The surface this nanobody covers is a compact patch of mixed character: apolar side chains on neighbouring β-strands, a tryptophan at one edge, a polar loop beside them, and a few basic residues around the rim. It belongs to WD repeat domain 61, whose WD repeats are the kind that fold into the blades of a β-propeller. Every structure and every outcome described here was computed, and none was measured at the bench.

Target, WD repeat domain 61: MDVKLRQHANLIGTLSGHGSWVLSVDCSPDNTHFVSCSSDKTVKVWEIASKECIHTFNEHLDQVWCAKYNHNGSKVVSVSDDRTINIYDCPT

Binder, the nanobody as it stood at the start: QVQLQESGGGLVQPGGSLRLSCAASGTTFSDFVVGWYRQAPGKERELVASIVDGRYILYAESVEGRFTISRDNVKNTLYLQMNSLKPEDTAMYYCRDFLYDSWGQGTQVTVSS

The two are predicted to dock like this:
């Protein structure tokens, strides 16, 4: 069976702003935003359409290796080597 | 969404063991973040153990080497095996699934001679 993909993967932007390695990313459930987390101890929220960082969370004391939206996108949960899990209200 | 019910708490002597269970209903435990918290009298809730992305395990420093978190996806149940219990482990223990922002009602663990 030949399954045709209508769309090739194309780079639509490069988003800079983390001060060290980006360790994880996750898209919001409505596909308008994504979160990223980094060895720089931050979690950033990006707006896909504008390609802008709209918020930065600086609460962790060590690298952040996982950040994800909850089921409905109302929260972001982050996990850090500081042995904590943070929960943020989503600014979107 | 998800209803969580903890069980398995009780009174135990120092050095003893208990196994806590947290049964989920309404939906299955997520592969996002699930874990156990505890709250001692007069203190804030603290993270004890968690499973992240269904495979990475984190423990609080105070329980590492003594407690083991696990899950059984067939029974839809999260466990906390607690060995070498100390009086400072006395607390109400809660489970949580971070995808659904849900807590159980807790189960009391009391370690006393």
């Amino acid at each position: 069976m030949d399954v045709k993909l209508r769309q090739h993967a194309n780079l639509i932007g490069t988003l800079s702003g983390h001060g060290s390695w980006v360790l994880s990313v996750d898209c919001s459930p409505d596909n308008t935003h994504f979160v990223s987390c980094s060895s720089d101890k931050t979690v950033k929220v990006w707006e896909i359409a504008s390609k802008e960082c709209i918020h930065t969370f600086n609460e962790h004391l060590d690298q952040v290796w996982c950040a994800k939206y909850n089921h409905n996108g109302s929260k972001v949960v982050s996990v850090s080597d500081d042995r904590t899990i943070n929960i943020y209200d989503c600014p979107t | 969404q998800v209803q969580l019910q903890e069980s398995g708490g009780g009174l135990v002597q120092p050095g003893g063991s208990l196994r806590l269970s947290c049964a989920a209903s309404g939906t299955t435990f997520s592969d996002f973040v699930v874990g156990w918290y505890r709250q001692a009298p007069g203190k804030e809730r603290e993270l004890v153990a968690s499973i992240v992305d269904g495979r990475y395990i984190l423990y609080a420093e105070s329980v590492e080497g003594r407690f083991t978190i696990s899950r059984d996806n067939v029974k839809n149940t999260l466990y906390l095996q607690m060995n070498s219990l100390k009086p400072e482990d006395t607390a109400m223990y809660y489970c949580r699934d971070f995808l659904y922002d849900s807590w159980g009602q807790g189960t009391q663990v009391t370690v006393s001679s």

Both chains are numbered sequentially, so the nanobody numbers follow no antibody scheme. In the starting model, the binder's Phe98 in CDR3 packed against the target's Val77, Ile85 and Ile87, while Leu99 and Tyr100 lay on the loop at Asn70 and His71. CDR2 supplied Val52, Tyr56 and Leu58 around the target's Trp65, and an Asp53 salt bridge to Lys68. Framework Glu64 formed another salt bridge, with Arg83.

The first variant carried a single CDR3 replacement, L99D, which appeared, by prediction, to improve binding to the target. Leu99 had packed on the target's Asn70 and His71 and shared a backbone-to-backbone hydrogen bond with His71. Asp99 instead used its side chain to hydrogen-bond both residues, including the backbone of His71. The polar loop probably suited a polar side chain better, although the whole pose shifted too, moving Phe32 onto Tyr69, Asn70 and Lys75. L99D was carried forward into the parent sequence.

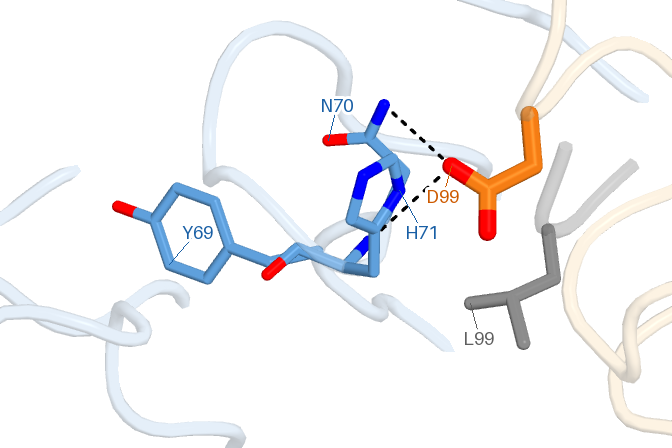
L99D beside the target's Tyr69, Asn70 and His71, with the old side chain in gray, the new one in orange and the target's residues in blue. Only one of the repeated predictions is pictured each time, with dashes for its possible hydrogen bonds; the discussion ignores those that don't recur across predictions.

Next came three replacements together, S50V/L58F/D99Y; for this binder against the target, the prediction was a regression from the parent sequence. Val50 packed on the target's Ile85, which Ser50 had hardly met. Phe58 gained Trp65 but gave up Arg83, Thr84 and Ile85. Tyr99 kept to Asn70 and His71, yet without the aspartate's side-chain hydrogen bonds. That last loss may have mattered, but the three changes cannot be separated.

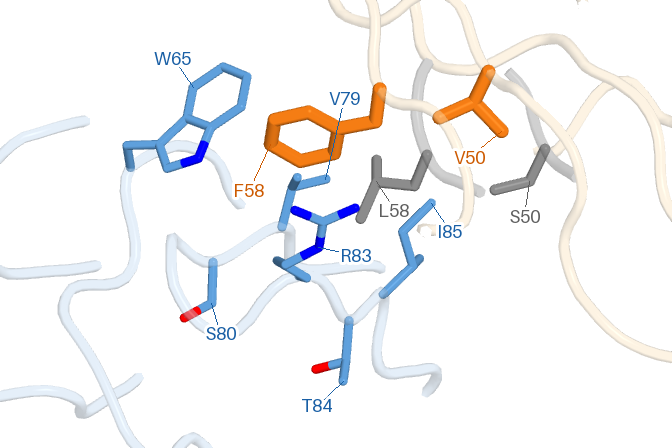
S50V and L58F near the target's Trp65, Val79, Ser80, Arg83, Thr84 and Ile85.

F32M altered CDR1 alone, and the prediction was that it hurt binding. Phe32 had spread over the target's Tyr69, Asn70, Lys75, Val76 and Val77; Met32 kept only Asn70 and Val77. Contacts from Val33, Val52 and Tyr56 thinned as well. A likely reason is that methionine lacks the broad aromatic face that had covered this patch.

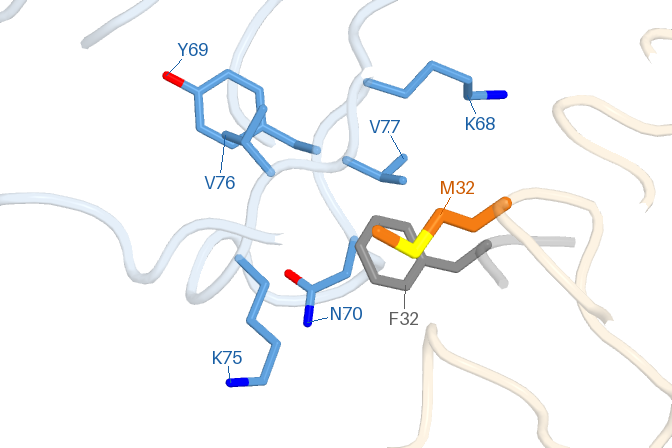
F32M near the target's Lys68, Tyr69, Asn70, Lys75, Val76 and Val77.

In the D53G/Y59L/F98T variant, recognition of the target was predicted to be better, and all three replacements entered the parent sequence. The contacts do not explain this. Asp53 lost its packing and salt bridge with Lys68, leaving Gly53 only a faint touch there, and Thr98 met Ile87 more lightly than Phe98 had. On the other side of the ledger, the backbone of Leu59 hydrogen-bonded to Arg83. No single replacement can be credited.

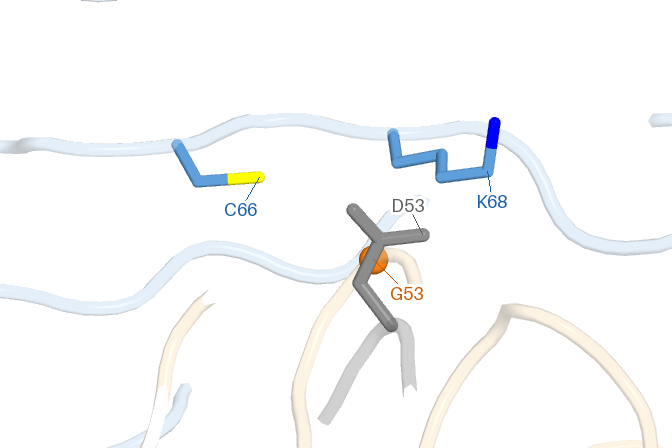
D53G near the target's Cys66 and Lys68.

With S50T in place, the binder was predicted to underperform the parent sequence. This CDR2 residue lies near the target's Ile85, and threonine made the same slight contact as serine. The listed contacts therefore offer no explanation; the bulk of an added methyl group is one possibility.

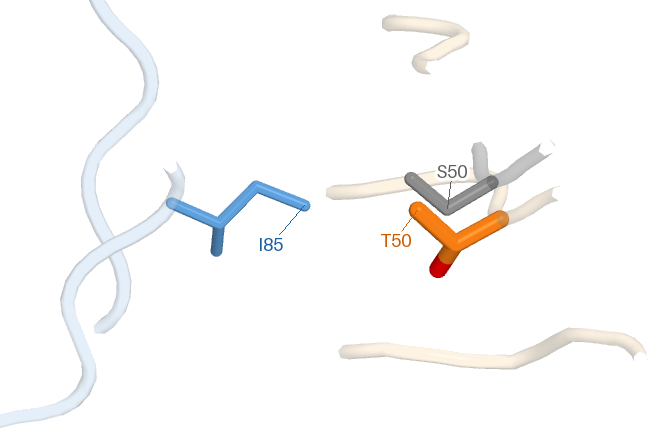
S50T near the target's Ile85.

Once T98P was made in CDR3, the modelled interaction with the target was undermined. Thr98 had only grazed the target's Ile87, whereas Pro98 packed against it. An extra apolar contact thus accompanied a poorer prediction, and the contacts do not say why.

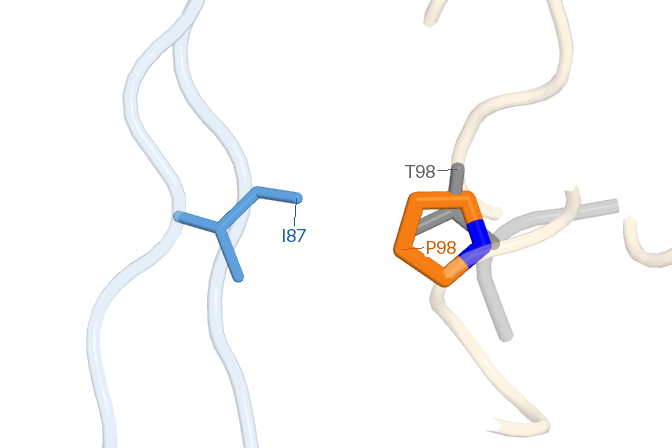
T98P near the target's Ile87.

The paired CDR3 replacements T98R/D99L appeared, by prediction, to impair binding severely. The parent's Asp99 side chain had hydrogen-bonded to Asn70 and His71. The variant had no placement reliable enough to compare contact by contact. Leucine could not supply those side-chain hydrogen bonds, and arginine brought a large charge close to apolar Ile87; either might have contributed.

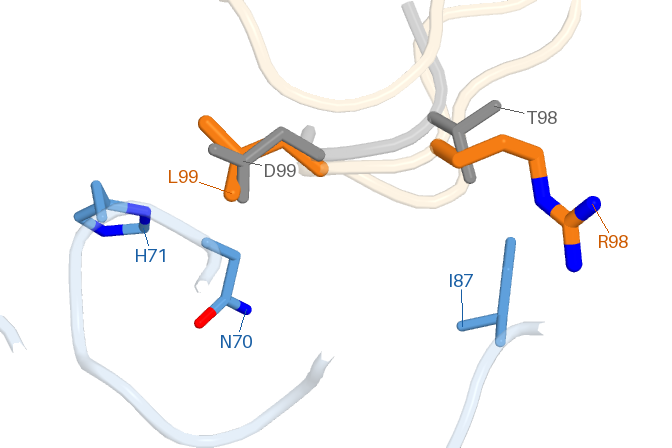
T98R and D99L near the target's Asn70, His71 and Ile87.

V33L/R55F joined a CDR1 replacement to one in CDR2, and for this binder against the target the prediction was an improvement on the parent sequence. Leu33 packed on the target's Ile85, where Val33 had packed on Val77. Phe55 settled on Cys66, whereas Arg55 had made no steady contact. Framework Glu61 also gained a salt bridge with Arg83. Larger apolar side chains probably suited this part of the surface, though the two effects were not separated. Both replacements were carried forward.

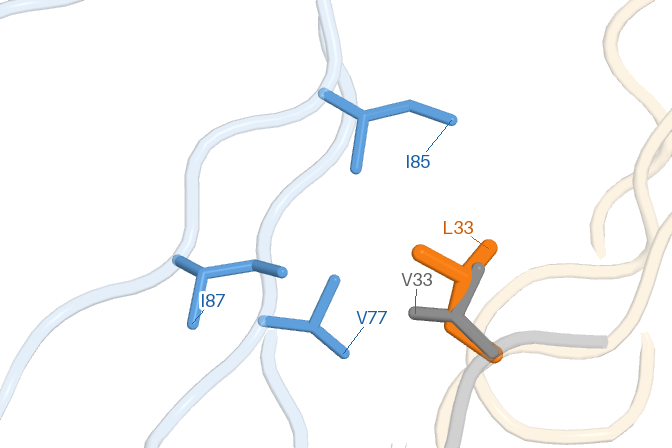
V33L near the target's Val77, Ile85 and Ile87.

F32V/S50T/L58G changed CDR1 once and CDR2 twice, and together the replacements were predicted to hurt binding badly. The parent's Phe32 covered Tyr69, Asn70, Lys75, Val76 and Val77, and its Leu58 packed on Val79, Arg83 and Ile85. No trustworthy pose emerged for the variant, so its contacts could not be read. Loss of apolar bulk at 32 and 58 is a reasonable suspicion, not an established cause.

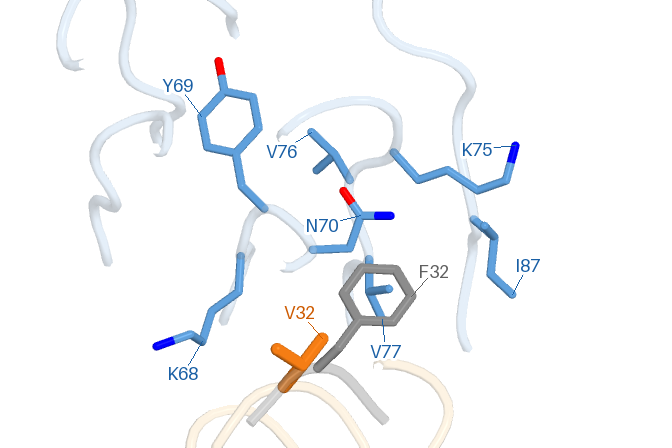
F32V near the target's Lys68, Tyr69, Asn70, Lys75, Val76, Val77 and Ile87.

In the G53D/T98F variant, recognition of the target was predicted to be much poorer. These replacements restored two residues of the starting binder. Asp53 regained its salt bridge with Lys68, and Phe98 packed on Ile87 while its backbone hydrogen-bonded to Lys75. Meanwhile Tyr56 lost Val79 and Glu61 lost its salt bridge with Arg83. The visible gains evidently did not compensate, but the contacts do not settle which replacement was responsible.

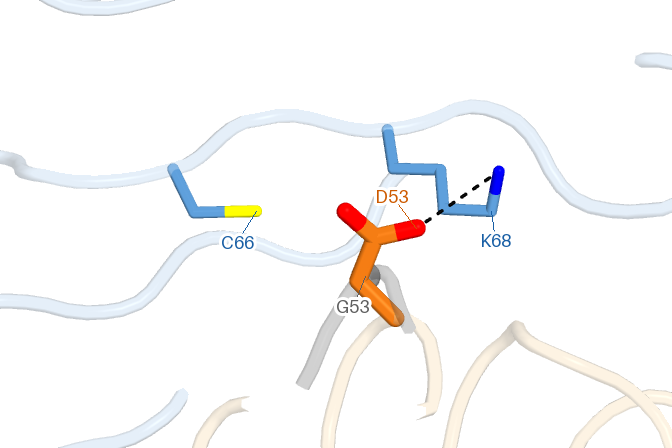
G53D near the target's Cys66 and Lys68.

With G53L/Y56L/L58V in place, all in CDR2, the binder was predicted to underperform the parent sequence by a wide margin. Leu53 packed on Lys68 and Val77, but Leu56 lost Trp65 and kept only Val79, and Val58 retained just Ile85. The Leu59 backbone hydrogen bond to Arg83 disappeared too. Losing the aromatic ring opposite Trp65 may have contributed, within a combination that hides individual effects.

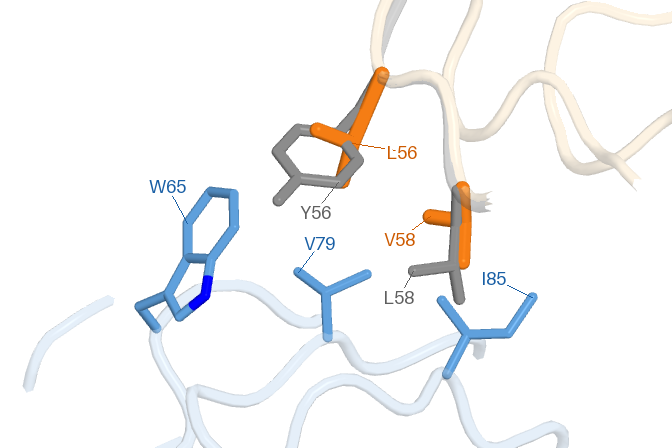
Y56L and L58V near the target's Trp65, Val79 and Ile85, with the old binder laid onto the new pose.

Once S50R was made, the modelled interaction with the target was strongly undermined. Ser50 had lain lightly against Ile85; Arg50 packed on it. The likely difficulty is a large, charged side chain set against an apolar isoleucine.

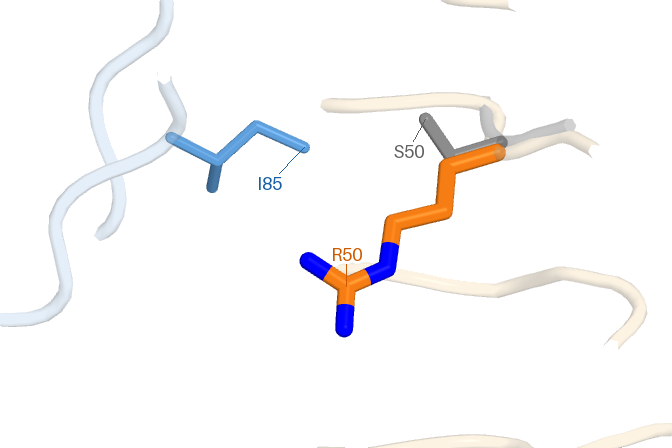
S50R near the target's Ile85.

V52L/G53S/L58W, again all in CDR2, appeared by prediction to impair binding greatly. Leu52 kept Val77 but lost Val79 and Ile85, and Ser53 packed on Lys68. Trp58 hydrogen-bonded through its side chain to the backbone of Arg83, yet lost Val79. Tyr56 also left Val79, and the Leu59 backbone hydrogen bond to Arg83 was gone. Added bulk may have disturbed the packing around Val79, but the share of each replacement is unknown.

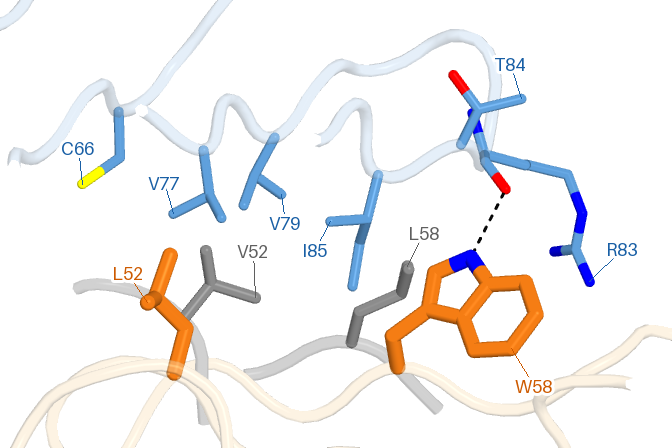
V52L and L58W near the target's Cys66, Val77, Val79, Arg83, Thr84 and Ile85.

Y56F removed one hydroxyl group from CDR2, and for this binder against the target the prediction was essentially no change from the parent sequence. Phe56 packed on Trp65 and Val79 just as Tyr56 had. The Glu61 salt bridge with Arg83 was lost without visible cost. The aromatic ring, not the hydroxyl, was probably what counted here. The parent sequence kept Tyr56.

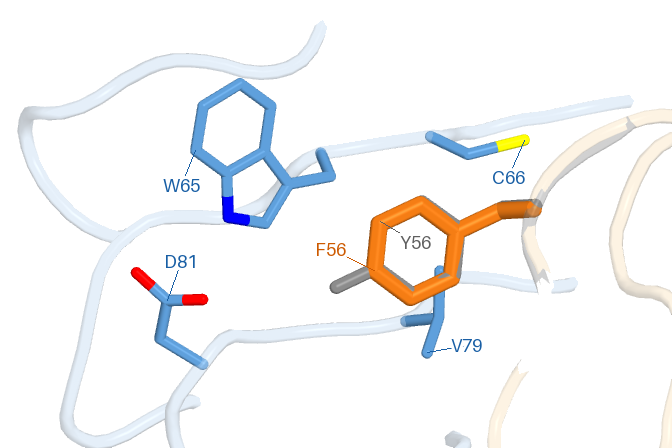
Y56F near the target's Trp65, Cys66, Val79 and Asp81.

F32Y/Y56L paired CDR1 with CDR2, and the prediction was that the two together hurt binding badly. Yet Tyr32 touched the same five target residues as Phe32, and Leu56 still met Trp65 and Val79. The contact list does not explain so large a drop. Loss of the aromatic ring at 56 is one candidate, and the added hydroxyl at 32 is another.

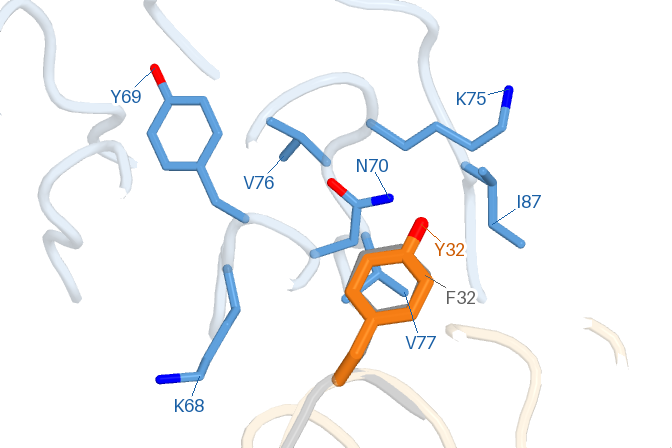
F32Y near the target's Lys68, Tyr69, Asn70, Lys75, Val76, Val77 and Ile87.

In the D31L variant, recognition of the target was predicted to be about as intact as before. Asp31 in CDR1 had packed on Lys68 without a recorded salt bridge, and Leu31 packed there too. The negative charge therefore seemed dispensable. Asp31 stayed in the parent sequence.

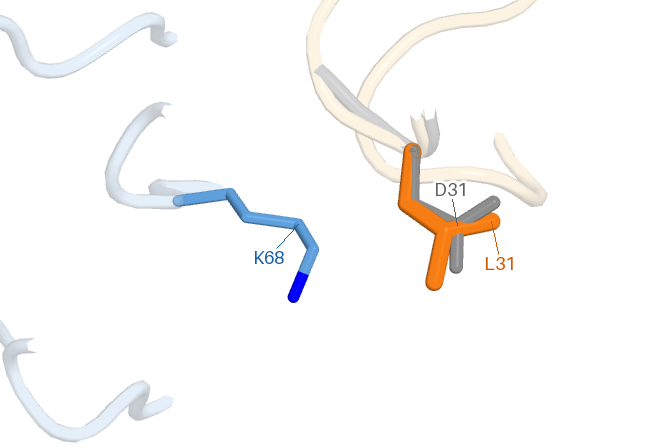
D31L near the target's Lys68.

With Y56D in place, the binder was predicted to underperform the parent sequence by a wide margin. Asp56 kept Val79 but lost Trp65, and neighbouring Leu58 lost Val79. A small, charged side chain probably made a poor substitute for an aromatic ring against tryptophan.

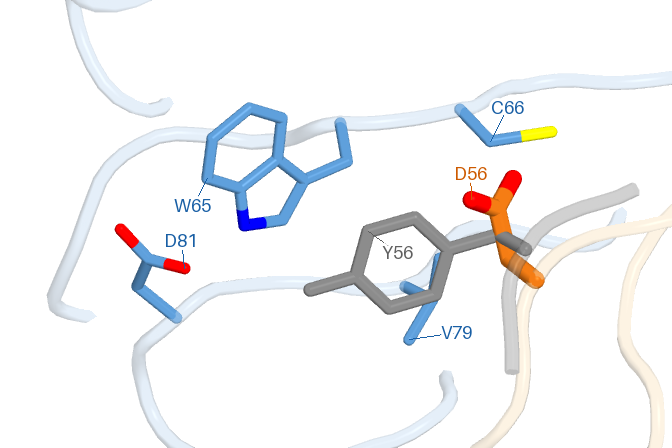
Y56D near the target's Trp65, Cys66, Val79 and Asp81.

The overall best was therefore the parent sequence carrying L99D, D53G/Y59L/F98T and V33L/R55F, predicted to bind far better than the starting nanobody.

Final binder: QVQLQESGGGLVQPGGSLRLSCAASGTTFSDFLVGWYRQAPGKERELVASIVGGFYILLAESVEGRFTISRDNVKNTLYLQMNSLKPEDTAMYYCRDTDYDSWGQGTQVTVSS

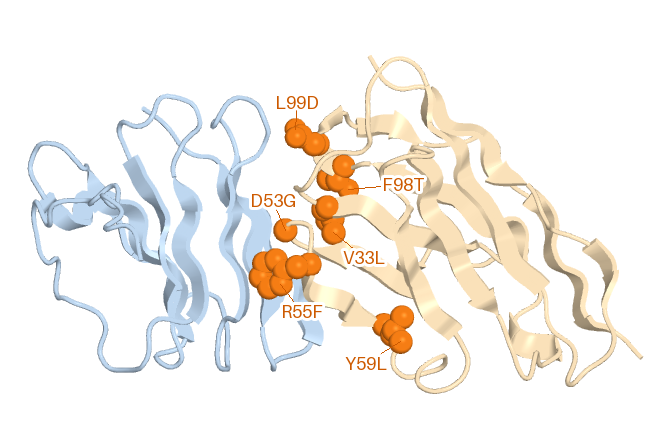
The whole final complex, with the target in pale blue, the binder in pale orange, and the side chains that differ from the start shown as orange spheres.

What this target wants, as far as the predictions favor anything, is a binder that matches each part of its mixed surface. At 99, facing Asn70 and His71, they favor aspartate: it helped on its own, and both variants that replaced it fell. At 32, they favor phenylalanine over Tyr69 to Val77; methionine alone was worse, while valine and tyrosine failed only in company. At 56, they favor an aromatic ring against Trp65 and Val79, with tyrosine and phenylalanine equivalent and aspartate clearly poor.

Position 50, beside Ile85, is best left as a small serine, since threonine and especially arginine lowered the prediction. Leucine at 58, valine at 52 and glycine at 53 also look worth keeping, though their replacements were tested only in combinations. Threonine at 98 did better than proline; the evidence against phenylalanine and arginine there is shared with other changes. Leucine at 33 and phenylalanine at 55 arrived together, so their separate worth is open. Position 31 tolerated either aspartate or leucine. Above all, the predictions advise against placing charge on the apolar strands, and against counting contacts as a substitute for fit: several variants gained contacts and still fared worse.